Target, Redoxin family protein from Pseudomonadota: MKYLNLAAITLAATFAAHTASADELAGWKDNTPQSLQSLKAPVRIVNLWATWCGPCRKEMPAMSKWYKAQKKGSVDMVGIALDTSDNIGNFLKQTPVSYPIWRYTGANSRNFMKSYGNNIGVLPFTVVEAPKCGYRQTITGEANEKSLTEAVKLAHSKCR
Starting nanobody, with both chains numbered sequentially: DVQLVESGGGLVHPGGSLRLSCAASGRTSSVDAFGWFRQAPGKDREFVAAISRSGGKTYYADSVQGRFTISRDNDKNSVYLQMNSLKPEDTAVYYCAAKVVLRFSGGGGLLFYWGRGTQVTVSS

Folding the sequences together gives this model.
Amino acid sequence: MKYLNLAAITLAATFAAHTASADELAGWKDNTPQSLQSLKAPVRIVNLWATWCGPCRKEMPAMSKWYKAQKKGSVDMVGIALDTSDNIGNFLKQTPVSYPIWRYTGANSRNFMKSYGNNIGVLPFTVVEAPKCGYRQTITGEANEKSLTEAVKLAHSKCR
Amino acid sequence: DVQLVESGGGLVHPGGSLRLSCAASGRTSSVDAFGWFRQAPGKDREFVAAISRSGGKTYYADSVQGRFTISRDNDKNSVYLQMNSLKPEDTAVYYCAAKVVLRFSGGGGLLFYWGRGTQVTVSS
């Protein structure tokens, strides 16, 4: 039975490596691999954006203020940039936000956006979901305090 | 929708020149800006040049500044990239892009349309 336990440990390590690389996500600055599974709150928000996207830049200060006002542990939020680390860094110096910023590191951003339900490829694009309950809602184009509050409230209600 | 068709790619020696063309069709009146991007094998698609709809503003990546010129012909719905003093590092597939700003209930959104690309190879 000792060898079966070692095989189980090996499978767990292999599984973790496969899932981490499949997302093609990293911290914007340190390039540390990231996974949406690390977001533990019952509702999570994924915001797709880029520094060259005017409507994206326009919404981010309000989204940052909105996120700071949320009860800790009730919602997790991440902004995933379709951009380079240098561009992200230059933008965040002038416009810091309160939520984590990751970057997409893959070579097929069109398919990446489609996997979130962004079939036409519009930015910004916000996904609000309760993953343990299989609930997902999307906001195409700019979001605001009202749309985020309504979407998060609905996501919580679907998970009761 | 906007359709974009690139042409003018090919093989050229270092120091040579090429002119890329992009024919735009469809709902081109909604386009805010046109641009060129390029992608070398195994690398991310990178920005090269952009031109506003009016033609009054142009933007260039540092790596091509002074060597490449973007222009457009509004009457023909065409965008051009004149590439001079070409280097082996300029070898890539070049894509024409059209930027459209859309309105949604919460505000604006941004959509890019892409062409299929044209190969540029700079080799001795």
């Amino acid at each position: 039975m000792k060898y079966l336990n070692l095989a189980a440990i090996t499978l767990a390590a292999t599984f973790a490596a496969h899932t981490a690389s499949a997302d093609e996500l990293a911290g914007w600055k340190d390039n540390t691999p990231q996974s949406l599974q690390s977001l533990k709150a019952p509702v999570r928000i994924v915001n797709l954006w880029a520094t060259w996207c005017g409507p994206c830049r326009k919404e981010m200060p309000a989204m940052s203020k909105w996120y700071k006002a949320q009860k800790k542990g009730s919602v997790d939020m991440v902004g995933i940039a379709l951009d380079t680390s240098d561009n992200i860094g230059n933008f965040l110096k002038q416009t810091p936000v309160s939520y984590p910023i990751w970057r997409y590191t893959g070579a097929n951003s069109r398919n990446f956006m489609k996997s979130y339900g962004n079939n036409i490829g519009v930015l910004p694009f916000t996904v609000v979901e309760a993953p343990k309950c299989g609930y997902r809602q999307t906001i195409t184009g700019e979001a605001n305090e009202k749309s985020l509050t309504e979407a998060v409230k609905l996501a919580h209600s679907k998970c009761r | 929708d906007v359709q974009l068709v690139e042409s003018g790619g090919g093989l050229v020696h270092p120091g040579g020149s090429l002119r890329l063309s992009c024919a735009a069709s469809g709902r081109t009146s909604s386009v805010d800006a046109f641009g060129w991007f390029r992608q070398a094998p195994g690398k991310d698609r990178e920005f090269v040049a952009a031109i506003s709809r009016s033609g009054g503003k142009t933007y260039y990546a540092d790596s091509v500044q002074g060597r490449f010129t973007i222009s457009r012909d509004n009457d023909k719905n065409s965008v051009y990239l004149q590439m001079n003093s070409l280097k082996p590092e300029d070898t890539a597939v070049y894509y024409c892009a059209a930027k459209v700003v859309l309105r949604f209930s919460g505000g604006g959104g941004l959509l890019f349309y892409w062409g299929r690309g044209t190969q540029v190879t700079v080799s001795s």

Every structure here is a computed model, and every effect on binding is an estimate drawn from such models that no experiment has yet tested.

## Step 1: G106T with L111K

Taken on their own, the paired substitutions G106T and L111K appeared to disfavor binding, and the predicted loss was large. Both positions sit in CDR3. In the parent, Gly106 only grazed Glu142 and Asn144 of the target, while Leu111 rested against the target's Val122. In the variant, the model could not place either new side chain with confidence, so its new contacts are unknown. A likely contributor is the charge that lysine brought to a spot where leucine had met a nonpolar valine. The two substitutions came together, so the loss cannot be divided between them. The parent stayed as it was.

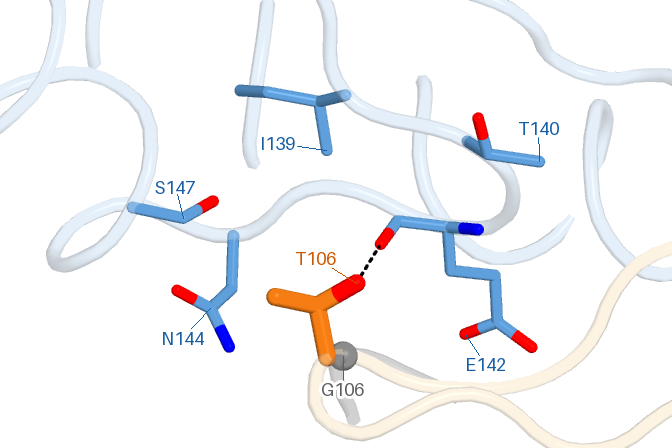
G106T is shown with the old side chain in gray, the new one in orange and target residues in blue, including Glu142 and Asn144. Here and below, any dashes link polar atoms that lie close in one sampled model; the text follows the consensus of the predictions, so the two can differ.

## Step 2: G108N with L110T

With the binder taking on G108N and L110T, its engagement with the target was predicted to be enhanced, by a plain margin. Both residues lie in CDR3. Gly108 had paired with target Glu142 backbone to backbone, and its backbone made a further hydrogen bond to that same residue. Asn108 kept all of this and added side-chain contact with target Pro55. At position 110, leucine had lain against target Trp52 and Cys53; threonine gave up that contact but kept the backbone pairing with Leu123. One inference is that the new contact at Pro55 outweighed what was lost at Trp52 and Cys53, though the pair was never split. Both substitutions were carried forward, and the parent now had Asn108 and Thr110.

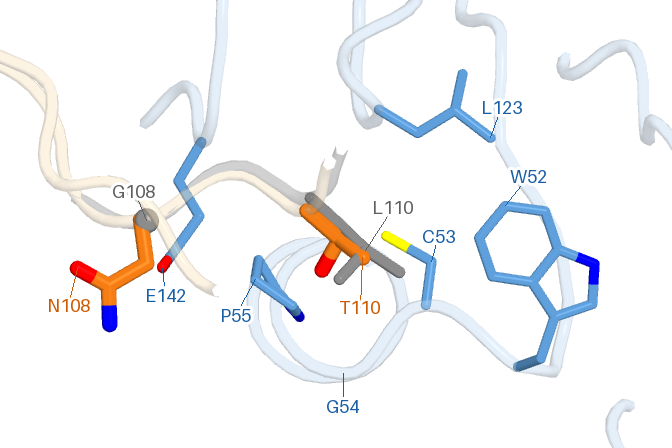
G108N and L110T are shown near target residues Trp52, Cys53, Pro55, Leu123 and Glu142.

## Step 3: L111F

The modelled grip of the L111F variant on the target loosened, and by a large amount. Leu111, in CDR3, had been resting against target Val122. Phenylalanine is also nonpolar, but it is bulkier and flat, and the model found no position for it that could be trusted. Since this was the only substitution, the predicted loss belongs to it. The likely reason is size: the space beside Val122 seems to suit leucine better than a larger ring. Leu111 was kept.

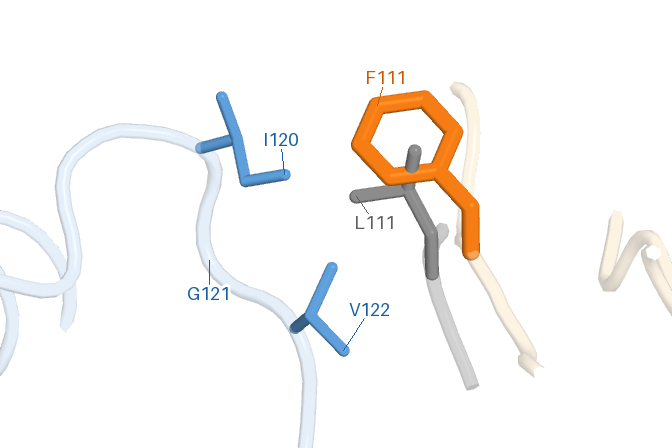
L111F is laid onto the earlier design's pose, with target residues Ile120, Gly121 and Val122 drawn.

## Step 4: T110R

The binder was changed by T110R alone, and what followed for predicted binding was a large impairment. In the parent, Thr110 contributed a backbone-to-backbone hydrogen bond with target Leu123, while its side chain did little. With arginine there, the model gave no dependable placement, so it is uncertain whether that pairing survived. Arginine is long and positively charged, and the target surface around this position includes Trp52, Cys53 and Pro55, which offer a charge little to pair with. That mismatch is a reasonable inference for the loss. The parent kept Thr110.

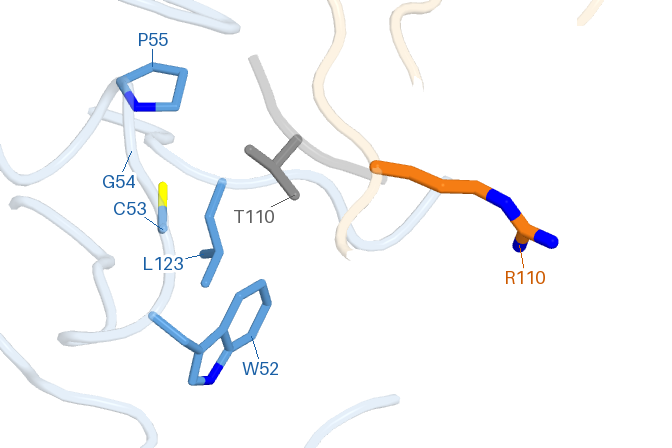
T110R is shown near target residues Trp52, Cys53, Pro55 and Leu123.

## Step 5: F104W with N108S

Predicted affinity for the variant carrying F104W and N108S went down, and far down. Phe104, in CDR3, had been in contact with target Val122, Thr140 and Gly141. Asn108 touched Pro55 with its side chain and held Glu142 through its backbone. Neither tryptophan at 104 nor serine at 108 was placed confidently. Tryptophan is larger than phenylalanine and may not have fitted the same space, but N108S changed at the same time, so neither substitution can be blamed alone. The parent kept Phe104 and Asn108.

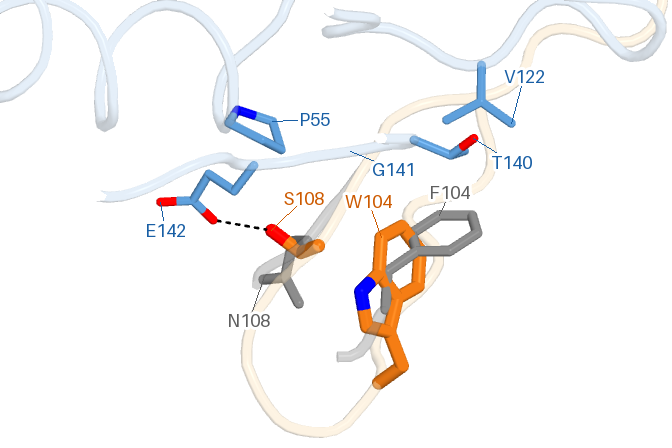
F104W and N108S are shown near target residues Pro55, Val122, Thr140, Gly141 and Glu142.

## Step 6: F104L with N108S

The joint change F104L and N108S hurt binding in the prediction, again by a large margin. This time the model did place both residues. Ser108 kept the contact with target Pro55 and the backbone hydrogen bonds to Glu142, so its listed contacts matched those of Asn108. Leu104, by contrast, kept only Thr140 and lost Val122 and Gly141. The visible damage was therefore at position 104, where leucine's smaller side chain probably covered less of the target than phenylalanine's ring. That points toward F104L without proving it, because N108S was present too. Neither substitution was carried forward.

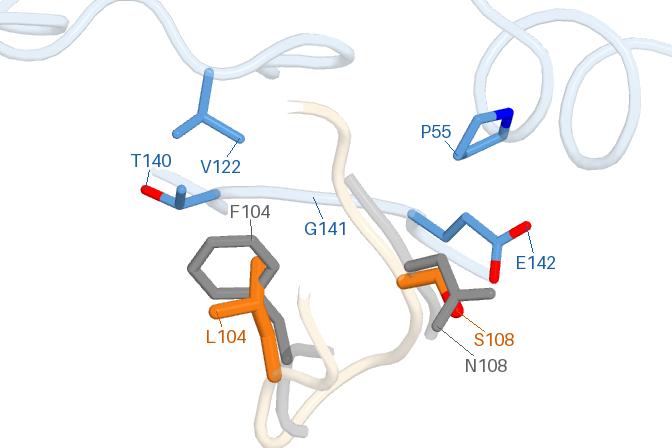
F104L and N108S are shown near target residues Pro55, Val122, Thr140, Gly141 and Glu142.

## Step 7: G109Y with L111I

Taken together, G109Y and L111I appeared to disfavor binding strongly in the computed comparison. Gly109, in CDR3, ran close to target Pro55, Val122, Leu123, Pro124 and Gly141, making only light contact with them. Leu111 was the residue resting against Val122. The model placed neither replacement reliably. A glycine so closely surrounded probably leaves little room for a side chain as large as tyrosine. Isoleucine is much closer to leucine in size and polarity, yet its own effect cannot be read from this pair. Gly109 and Leu111 remained in the parent.

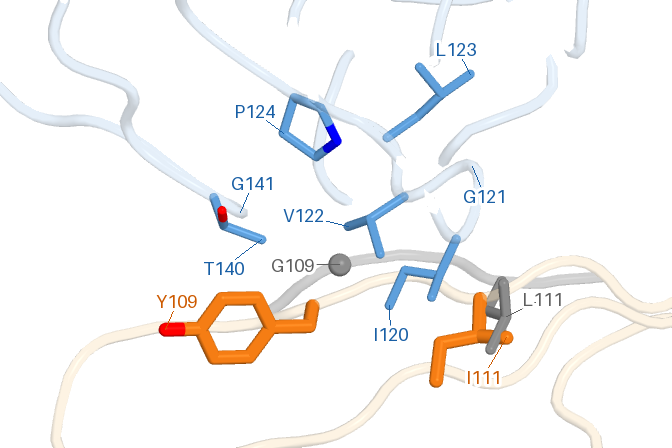
G109Y and L111I are shown near target residues Val122, Leu123, Pro124 and Gly141.

## Step 8: S54I with T110I

With S54I and T110I in place, the binder's engagement with the target was expected to be enhanced, by a plain margin. Position 54 is in CDR2 and had no lasting contact with the target, either as serine or as isoleucine. Position 110 told more. Thr110 had offered only its backbone pairing with target Leu123; Ile110 kept that and laid its side chain against Trp52, Cys53 and Pro55. A nonpolar side chain suits those neighbors, which is the likeliest source of the gain, although S54I was not tested separately. Both substitutions joined the parent, which now had Ile54 and Ile110 alongside Asn108.

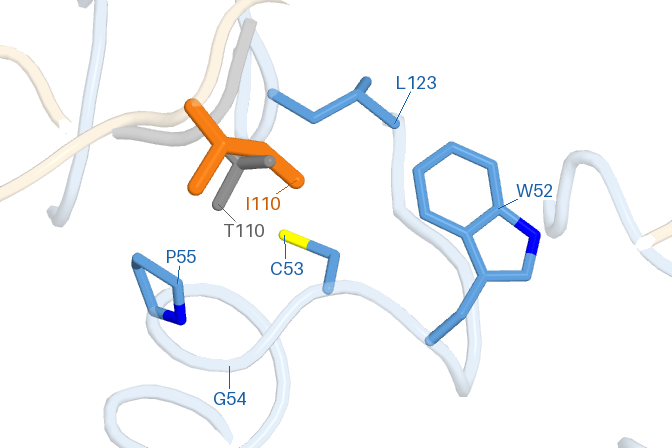
T110I is shown near target residues Trp52, Cys53, Pro55 and Leu123.

## Step 9: F112L

The predicted grip of the F112L variant on the target tightened, and by a large amount. Phe112, near the end of CDR3, had rested against target Trp52, and Leu112 did the same. The only other recorded difference was that the binder's Arg45 now sat close to target Arg110, and two positive charges near each other should be mildly unfavorable, if anything. The contacts therefore do not explain the size of this gain. As a single substitution, though, F112L owned the result, and Leu112 was carried forward.

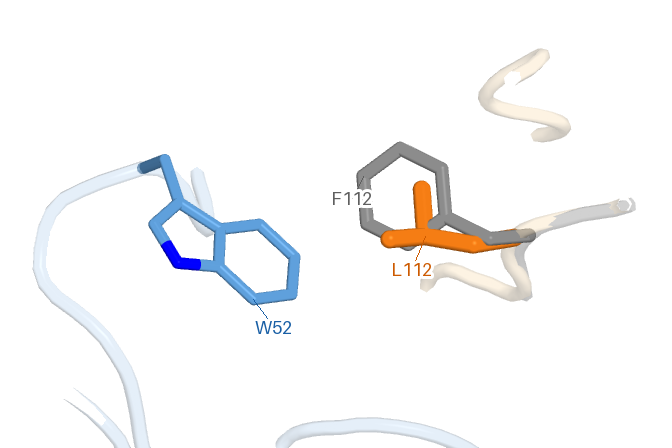
F112L is shown beside target residue Trp52.

## Step 10: N108L with I110A

The binder was changed by N108L and I110A, and what followed for predicted binding was no clear net effect. Leu108 still touched target Pro55, added side-chain contact with Glu142 and kept the backbone pairing there, but the further backbone hydrogen bond to Glu142 was gone. Ala110 kept its backbone pairing with Leu123 while losing the side-chain contacts that Ile110 had made with Trp52, Cys53, Pro55 and Leu123. Elsewhere, the binder's Lys99 gained contact with Trp52, including a hydrogen bond to its backbone, and Phe104 reached Ile120. Against that, Asp44 lost Tyr104 and Phe47 lost Trp52, while the crowding of Arg45 and Arg110 was relieved. Gains and losses may have roughly cancelled. The parent was left unchanged.

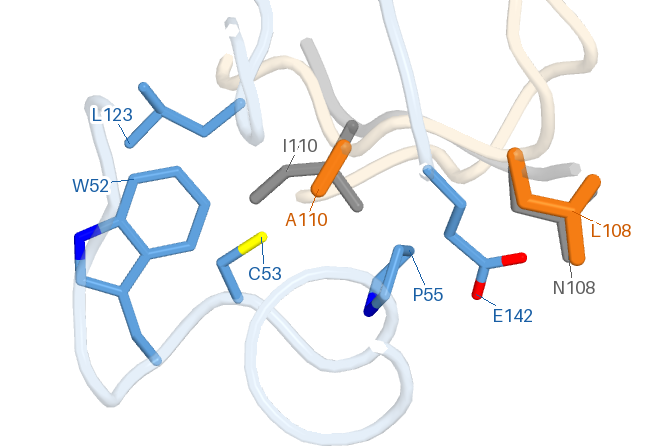
N108L and I110A are shown near target residues Trp52, Cys53, Pro55, Leu123 and Glu142.

## Step 11: K99E with L112F

Predicted affinity for the variant with K99E and L112F stayed about the same. Lys99, at the start of CDR3, made only slight contact with target Trp52, and Glu99 did likewise, even with its charge reversed. Phe112 lay against Trp52, as Leu112 had. The contacts fit an even result, but they sit awkwardly with Step 9, where going from phenylalanine to leucine brought a large predicted gain. Either K99E made up for the loss of leucine, or leucine's advantage is less secure than it looked. The pair cannot settle which, and the parent kept Lys99 and Leu112.

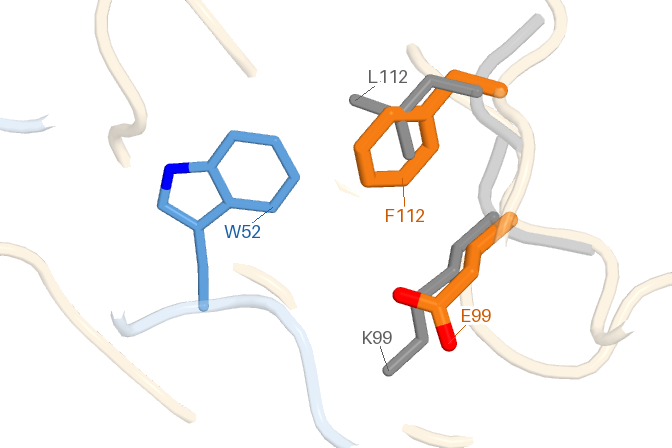
K99E and L112F are shown near target residue Trp52.

## Step 12: V101I with L112F

The combined change V101I and L112F hurt binding in the prediction, and the drop was large. Val101 lies in CDR3 but had no lasting contact with the target, and neither did Ile101. Phe112 again rested against target Trp52, just as leucine had. Nothing in these contacts accounts for so large a loss. The same L112F had come out even beside K99E, so its effect seems to depend on its companion, or V101I did harm by a route the contacts do not show. Val101 and Leu112 stayed.

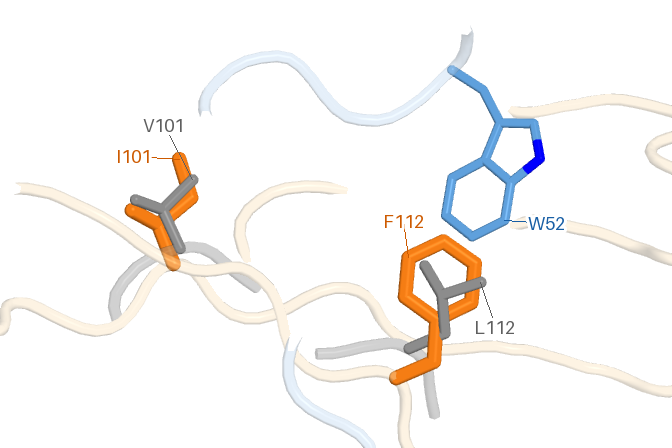
V101I and L112F are shown near target residue Trp52.

## Step 13: V101T with L111A

Taken as a pair, V101T and L111A appeared to disfavor binding, with a plain predicted loss. Position 101 remained out of contact with the target. In this parent, Leu111 lay against target Ile120 and Val122; Ala111 only skimmed them and Gly121. The neighboring Ile110 also lost its contact with Leu123. Alanine is nonpolar but small, so it probably left part of this greasy surface uncovered. Whether V101T added to the loss could not be told from the pair. The parent did not change.

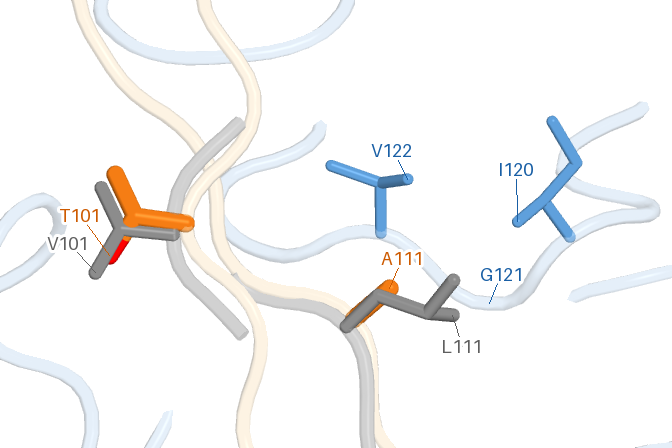
V101T and L111A are shown near target residues Ile120, Gly121 and Val122.

## Step 14: A33K with L111A

With A33K and L111A, the binder's engagement with the target was predicted to be impaired, and heavily. Ala33, in CDR1, had no lasting contact with the target. Leu111 held its place against target Ile120 and Val122. The model placed neither Lys33 nor Ala111 with confidence. Losing leucine's nonpolar bulk probably mattered here as well. The drop was larger than when L111A came with V101T, which hints that A33K did further harm, but no variant tested it alone. Ala33 and Leu111 were retained.

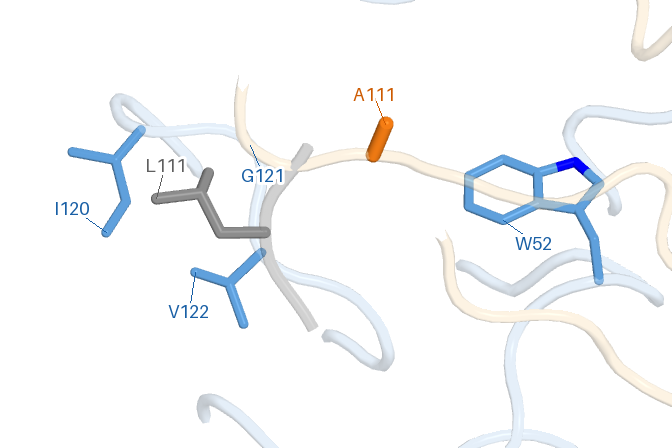
L111A is laid onto the earlier design's pose, with target residues Trp52, Ile120, Gly121 and Val122 drawn.

## Step 15: V101T

The modelled grip of the V101T variant on the target neither tightened nor loosened to any clear degree. Val101 had no lasting contact with the target, and Thr101 had none either, so an even result is what the contacts would suggest. This single substitution also sheds light on Step 13: with V101T about neutral by itself, most of that loss probably came from L111A. The parent kept Val101.

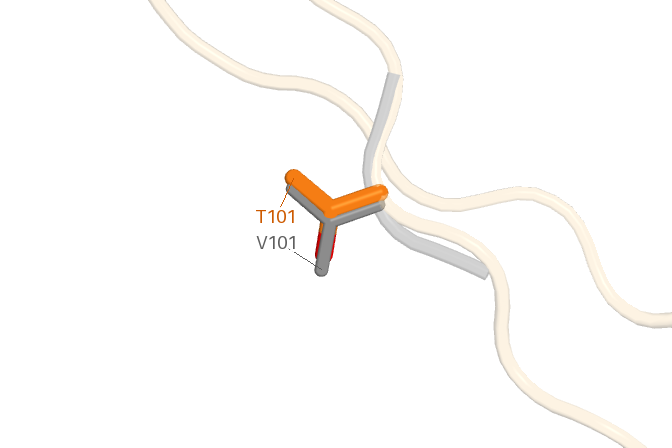
V101T is shown at a position with no target residue close enough to be drawn.

## Step 16: G109T with L112I

The binder was changed by G109T and L112I, and what followed was a large predicted impairment. Gly109 had been skimming target Pro55, Val122, Leu123, Pro124 and Gly141, and Leu112 had rested against Trp52. Neither replacement was placed confidently. Threonine is smaller than tyrosine, yet it still adds a side chain where glycine has almost none, so crowding is again a fair inference. L112I may have contributed too. Neither substitution was adopted.

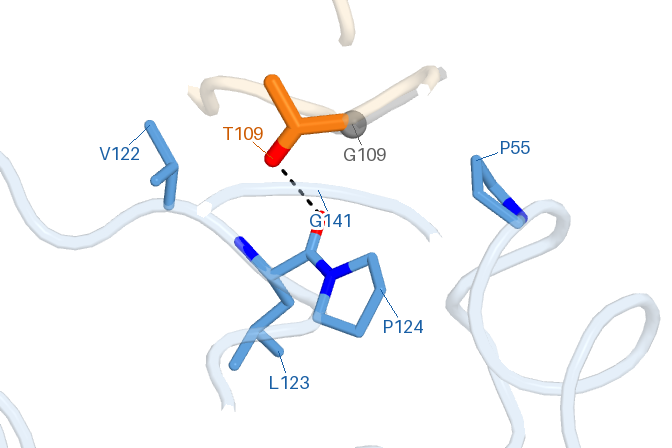
G109T is shown near target residues Pro55, Val122, Leu123, Pro124 and Gly141.

## The best design

The best design was the parent reached at Step 9, carrying S54I, G108N, L110I and F112L relative to the start. Its predicted binding was far better than the starting nanobody's, and its interface was modelled with confidence.

Final nanobody: DVQLVESGGGLVHPGGSLRLSCAASGRTSSVDAFGWFRQAPGKDREFVAAISRIGGKTYYADSVQGRFTISRDNDKNSVYLQMNSLKPEDTAVYYCAAKVVLRFSGGNGILLYWGRGTQVTVSS

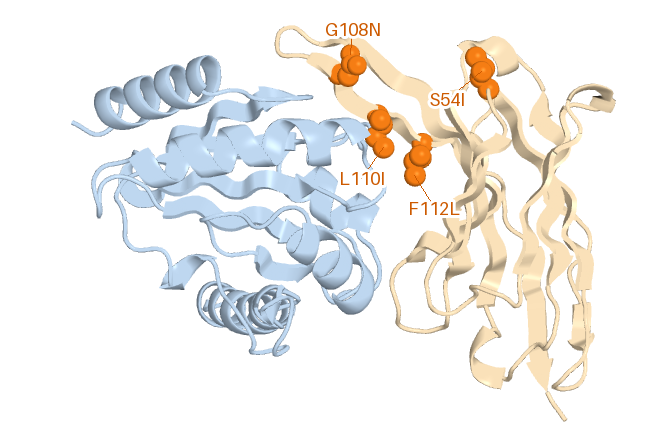
The whole final complex is shown with the target in pale blue, the binder in pale orange and the side chains that differ from the start as orange spheres.

## What this target wants from a binder

The predictions favor a CDR3 that lays nonpolar side chains along the target's Trp52, Cys53, Pro55 and the stretch from Ile120 to Leu123, while its backbone pairs with Leu123 and Glu142.

Position 111 gave the steadiest lesson: keep leucine. Phenylalanine alone was strongly disfavored, alanine appeared too small, and lysine and isoleucine fared badly in pairs. At 110, isoleucine looks best supported and arginine should be avoided, though alanine broke even beside N108L. At 104, phenylalanine is favored over tryptophan or leucine, with the caution that N108S accompanied both. Asparagine suits 108, where leucine may also be tolerated. Glycine is the safer choice at 109, since both larger residues came with heavy losses, each alongside another substitution.

Leucine at 112 is favored, but less firmly, because phenylalanine later broke even in one pair and failed in another. Position 101 tolerated threonine and makes no contact of its own.

The framework contributes as well. In the final model, Phe37 and Phe47 lie against Trp52, the side chain of Gln39 hydrogen-bonds to the backbone of Ala107, Asp44 hydrogen-bonds with Ser109, and Asp62 does so with Asn90. None of these was varied, so keeping them is prudent rather than proven. Arg45, close to the target's Arg110, is the one evident charge mismatch left, and no substitution there was tried.